# Side-chain substitutions in a minibinder against a threonine/serine exporter-like protein

The target is a threonine/serine exporter-like N-terminal domain-containing protein from Bacilli, possibly represented here by a single domain. The binder is an 86-residue minibinder with three helices.

Target sequence: MDESRELNAVIDVIMLAGTILLKSGSEIYRVEDTMIRIAHSQGIVDCNVLAMPAAIFFSIENTNISRMKRVTSSSYNIEKVCDVNQVSRELVGGQIDLSTAFERLKEIRNQALPYTKFQVTIAATLSAPFFSIMFGGNTYDAFGAAIATLLGFLFLSM

Starting binder sequence: PSPEEKRRFFDAMEAILDRLLDASLDILEEMAEAGVDSVDDRANLVLAFFGEMAMHLLQYTGDLDRTERLYRRHKRRIEEFKARRR

The predicted pose of the binder on its target:
Amino acid sequence: MDESRELNAVIDVIMLAGTILLKSGSEIYRVEDTMIRIAHSQGIVDCNVLAMPAAIFFSIENTNISRMKRVTSSSYNIEKVCDVNQVSRELVGGQIDLSTAFERLKEIRNQALPYTKFQVTIAATLSAPFFSIMFGGNTYDAFGAAIATLLGFLFLSM
Amino acid sequence: PSPEEKRRFFDAMEAILDRLLDASLDILEEMAEAGVDSVDDRANLVLAFFGEMAMHLLQYTGDLDRTERLYRRHKRRIEEFKARRR
């Protein structure tokens, strides 16, 4: 594989990892940090990454190389966040090569969840208030939130 | 908030979420024994909820490794419940 093809393979992995993380609801700093770590591990130390809610930009300093990927939608997916992070750790640590990392990232991108958009909406509707109460509440509020959530599971699934 | 405060919050939330999952699965088991036919859909809703909670914990604490272990433990228990029904 020539040098140009090898560089494109690295950039493809960087962009795919960042895209999956951003679409899965990961924090912007985690998207950028992961992309930079992968780039550094592959010998690209002079790079710039800018992640925004709708787009990711990657460039290599003092070159004409840049990539942009538009991100059209996102929703929370903790499993994809965790799986991409694991691929990143293994690639950076040298346990897998670039080709294996790319194939695993494509599999993660294509993962289907076992639940519907309606169920995700219900889950999000229950989880945000639950977390908010637990963050600022006491034991009594925690108990009430747990009861309300259990009732939600029983009642809203009907 | 300090790293210690985040760890204490995670500890508390983990304990509550573990007990909530215990209660959720006990209820689902009782509904399955009673012949309720929507139990797998409710288990999927429970999984979706624990996934959302894991995202909230990750965003607040920043501790991906611990959050991953928590989520995978919860998912494993829910998937085992669903598998027993096959």

The site is mostly helical. A hydrophobic face, including target Phe130, Phe131, Met134 and Phe153, meets binder helices 1 and 2. Helix 2 also crosses target Tyr76 and Ile78, while helix 3 lies against a polar patch containing target Glu79, Asn85 and Arg89. All structures and binding effects described here are computed, with none measured experimentally.

## L20M/A48F

The starting binder serves as the first working design. Its Leu20 rests against target Phe130, Thr149 and Leu150, and its Ala48 against target Tyr115. Substituting methionine and phenylalanine, respectively, brings a large predicted loss. Met20 trades target Thr149 for Ala146, and Phe48 adds target Val120 and Ala123. The bulkier ring may disturb how the helices sit, although neither substitution is tested alone.

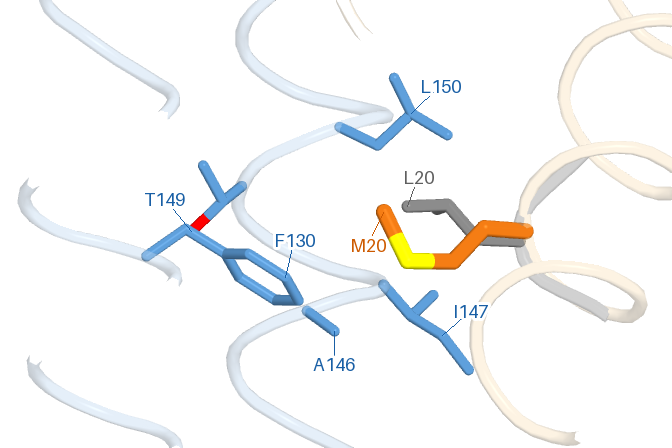
L20M beside target Phe130, Ala146, Thr149 and Leu150, with the old side chain gray, the new one orange and target residues blue. Only one of the repeated predictions is pictured each time, with dashes for its possible hydrogen bonds; the discussion ignores those that don't recur across predictions.

## L64V

Valine replaces binder Leu64, a helix 3 residue touching target Arg30 and Asn85. The variant scores far below the working design. Val64 keeps the Arg30 contact but no longer reaches Asn85, suggesting that leucine's length and shape matter here.

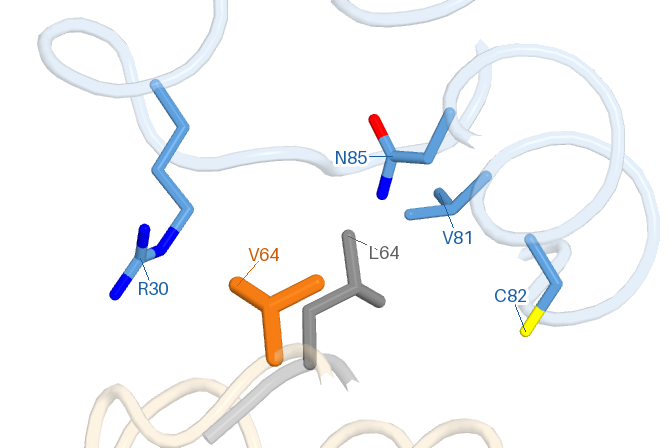
L64V with target Arg30, Val81, Cys82 and Asn85.

## R42Q/E52M

In helix 2, binder Arg42 hydrogen-bonds to the backbone of target Leu154 and touches Ser157, while binder Glu52 lies against target Tyr76, Ala123 and Ala124. With glutamine and methionine in their places, predicted binding is essentially unchanged, and the pair is not adopted. Gln42 has no stable partner, whereas Met52 keeps all three. The arginine's contacts appear dispensable, unless methionine offsets their loss.

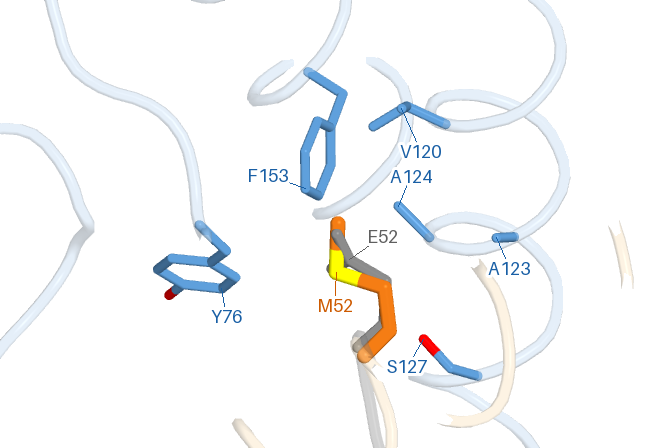
E52M near target Tyr76, Ala123 and Ala124.

## E52V/Y60I

Here binder Glu52, beside target Tyr76 and the two alanines, becomes valine, and binder Tyr60, against target Phe131 and Phe135, becomes isoleucine. The combination is computed to be unfavorable. Both positions retain their partners, so these contacts do not explain the result. Two β-branched residues may suit helix 2 poorly.

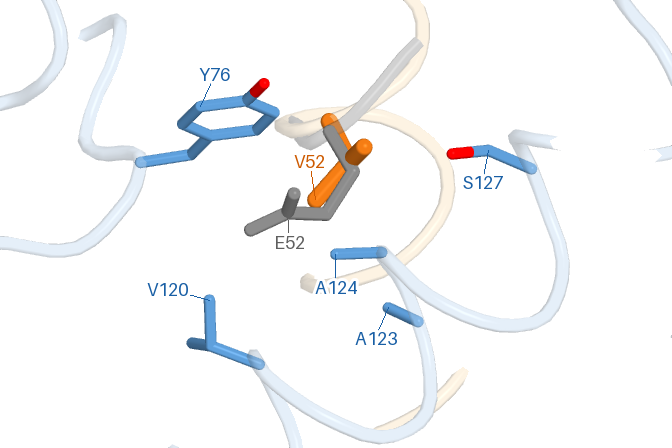
E52V among target Tyr76, Ala123, Ala124 and Ser127.

## F9Y/L64F

This variant adds a hydroxyl to binder Phe9, which sits in helix 1 against target Phe131, Met134 and Phe135. It also replaces binder Leu64, next to target Arg30 and Asn85, with phenylalanine. Predicted binding is greatly reduced. Tyr9 retains only Met134, while Phe64 adds target Val81. A polar group on the hydrophobic face could be responsible, as could crowding at position 64.

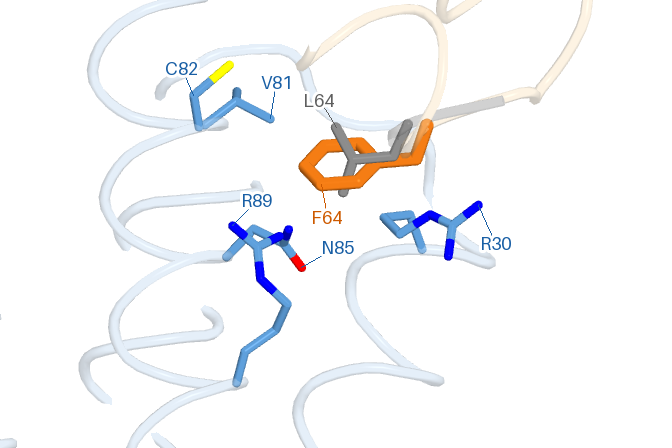
L64F with target Arg30, Val81 and Asn85.

## M13L/H56L

Leucine replaces both binder Met13, which touches target Phe131 and Met134, and binder His56, which touches Phe131 and hydrogen-bonds to target Ser127. The pair is expected to reduce affinity. Leu13 shifts from Phe131 to target Phe130, and Leu56 loses Ser127 altogether. The missing hydrogen bond is a plausible cause, though its effect is not isolated.

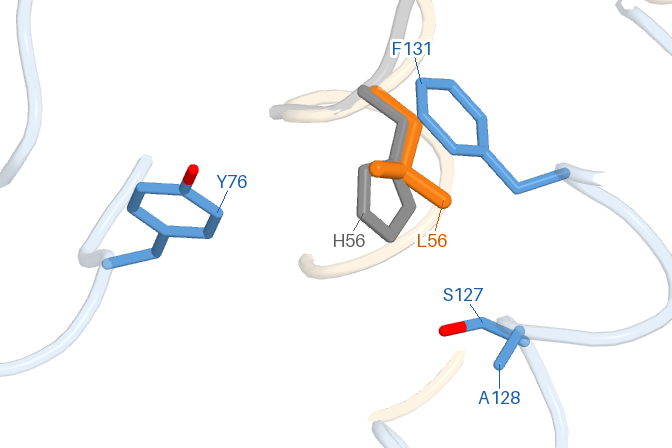
H56L beside target Ser127 and Phe131.

## F49V/L64I

Binder Phe49 spans target Leu126, Ser127, Phe130, Thr149 and Phe153 from the middle of helix 2. It becomes valine, while binder Leu64, on target Arg30 and Asn85, becomes isoleucine. A large predicted loss follows. Ile64 keeps both partners, but Val49 reaches only target Ala123. Removing the ring probably leaves hydrophobic surface uncovered, although β-branching at position 64 may also contribute, as L64V suggests.

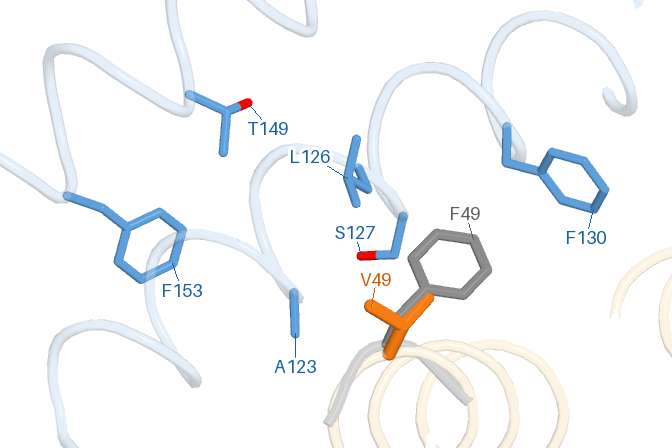
F49V amid target Ala123, Leu126, Phe130 and Phe153.

## D65N

Binder Asp65, in helix 3, forms a salt bridge with target Arg89. Exchanging it for asparagine, its neutral counterpart, is computed to be unfavorable. Asn65 only grazes target Asn85 and Arg89, which suggests that the charge is useful here. The starting binder remains the working design.

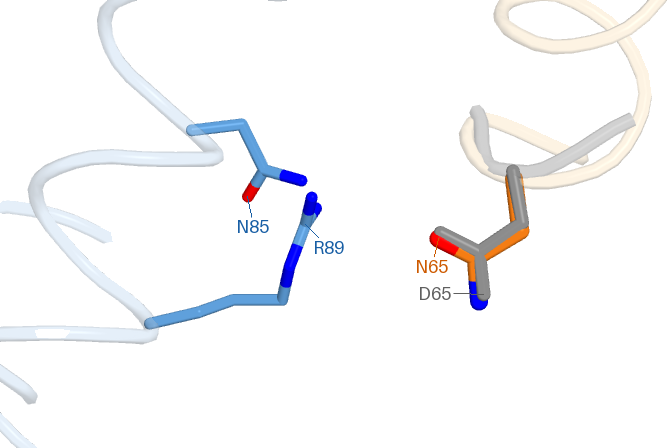
D65N opposite target Asn85 and Arg89.

## E52H/Q59N

Histidine replaces binder Glu52 against target Tyr76, Ala123 and Ala124. Asparagine replaces binder Gln59, which touches target Glu27 and hydrogen-bonds to target Tyr76 and the Gly25 backbone. Predicted binding is improved, and this variant becomes the working design.

His52 keeps the same neighbors, Asn59 holds Gly25 and Glu27 but releases Tyr76, and binder Met55 gains target Asn77 and Val81. Removing a charge from a largely nonpolar spot, or shortening residue 59, may let helix 2 settle more closely.

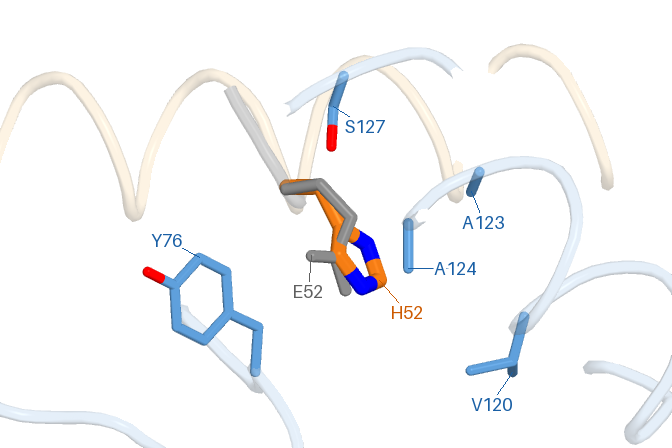
E52H next to target Tyr76, Ala123 and Ala124.

## L47I/A54G

On helix 2, binder Leu47 contacts target Tyr115 and binder Ala54 contacts target Ile78. The variant carrying isoleucine and glycine at these positions scores far below the working design. Ile47 still meets Tyr115, but Gly54 scarcely reaches Ile78. Glycine may cost both packing and helix stability, though the branched isoleucine could share the blame.

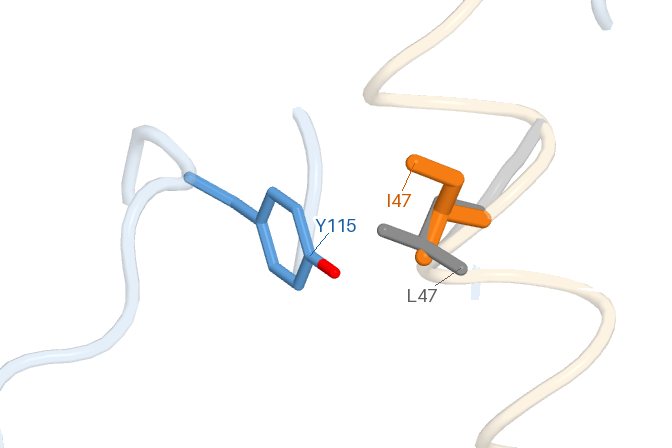
L47I beside target Tyr115.

## N44L/Y71W

Binder Asn44, which now touches target Tyr115, becomes leucine. Binder Tyr71, which lies against target Ile78 and Glu79 and hydrogen-bonds to the latter, becomes tryptophan. The result is a predicted gain, and both substitutions enter the working design.

Leu44 stays on Tyr115, and Trp71 preserves the Ile78 contact and the hydrogen bond. Elsewhere, binder Glu68 recovers a salt bridge to target Arg89 that was lost with E52H/Q59N. Either new side chain may cover nonpolar surface better than its predecessor.

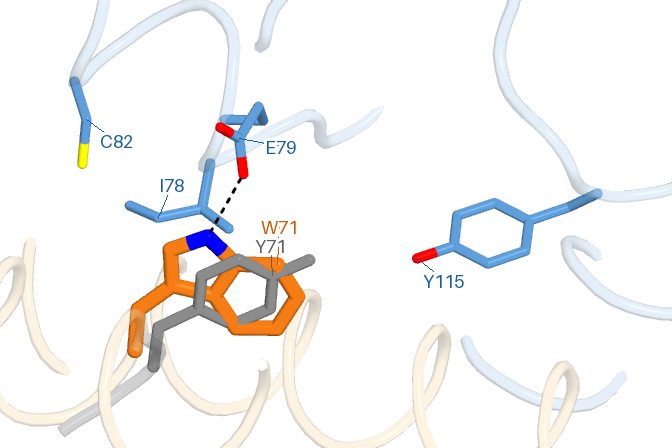
Y71W with target Ile78, Glu79, Cys82 and Tyr115.

## M55W/W71H

Tryptophan replaces binder Met55, which fits among target Gly25, Tyr76, Asn77, Ile78 and Val81, and histidine replaces binder Trp71 at target Ile78 and Glu79. Together they are expected to reduce affinity sharply. Trp55 gains target Ser26 but loses Asn77 and Val81, while His71 touches both neighbors without the hydrogen bond. A rigid ring may fit worse than flexible methionine, and the lost bond may add to the cost.

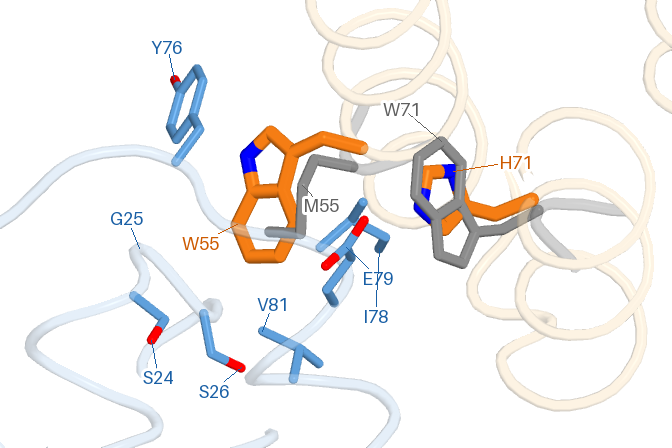
M55W/W71H around target Gly25, Ser26, Tyr76, Ile78 and Glu79.

## R19A

Binder Arg19, in helix 1, only brushes target Phe143. Trimming it to alanine leaves predicted binding about level, and the working design keeps arginine. Ala19 makes no lasting contact, consistent with a peripheral position.

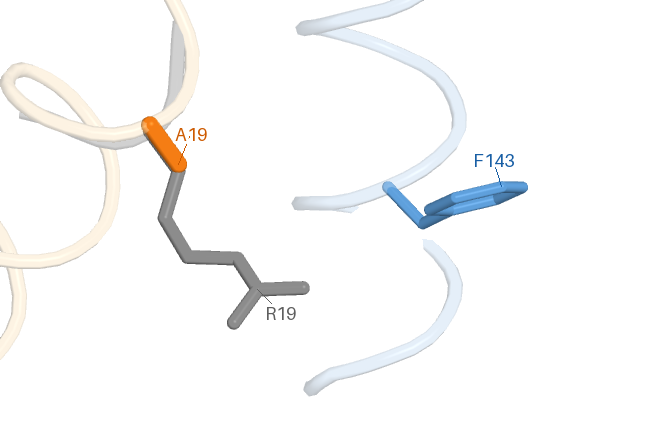
R19A near target Phe143.

## G51N

Asparagine replaces binder Gly51, a helix 2 residue in marginal contact with target Ile78. The variant scores above the working design and takes its place. Asn51 hydrogen-bonds to the backbone of target Tyr76 and Ile78, and binder Leu58 also reaches Ile78. The new bonds probably outweigh packing lost elsewhere, including that of binder Leu44 with target Tyr115.

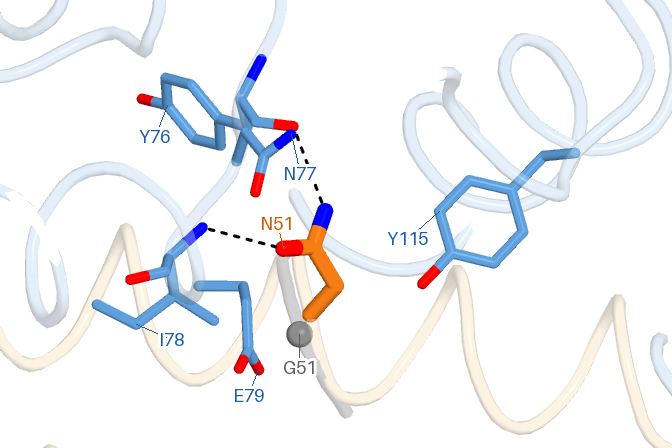
G51N alongside target Tyr76, Asn77 and Ile78.

## H52Q

Binder His52, against target Tyr76, Ala123 and Ala124, becomes glutamine. The substitution is computed to be roughly neutral and is not carried forward. Gln52 keeps these partners and adds target Ser127, so the histidine ring itself seems unnecessary.

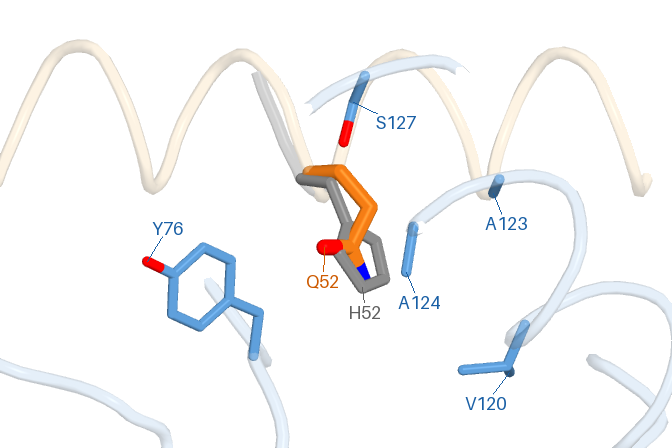
H52Q with target Tyr76, Ala123, Ala124 and Ser127.

## E52H/Q59N/N44L/Y71W/G51N and the target's preferences

The best design overall combines these five substitutions. It scores far above the starting binder in predicted binding, and its interface is modelled with confidence.

Final binder sequence: PSPEEKRRFFDAMEAILDRLLDASLDILEEMAEAGVDSVDDRALLVLAFFNHMAMHLLNYTGDLDRTERLWRRHKRRIEEFKARRR

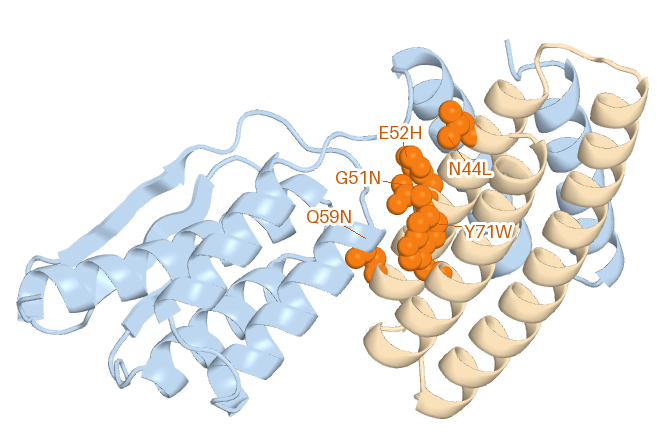
The whole final complex, with the target pale blue, the binder pale orange and side chains that differ from the start as orange spheres.

The predictions favor a binder that covers the target's hydrophobic face with large nonpolar side chains, such as binder Phe9, Met13, Leu20 and Phe49. Around target Ile78, they favor a small alanine at binder position 54, a flexible methionine at 55 and a large aromatic hydrogen-bond donor at 71. Binder His56 and Asn59 supply hydrogen bonds to target Ser127 and the Gly25 loop. All these preferences rest on paired substitutions and remain tentative.

The clearest evidence comes from single substitutions, which favor asparagine at binder position 51 to engage the target backbone, leucine over valine at 64 and, at least in the starting binder, a negative charge at 65. Binder positions 19 and 52 appear more tolerant. The predictions generally disfavor variants that introduce glycine or β-branched residues into the interface helices, shrink Phe49, or place bulky rings at 48, 55 or 64, even where those rings reach new target residues.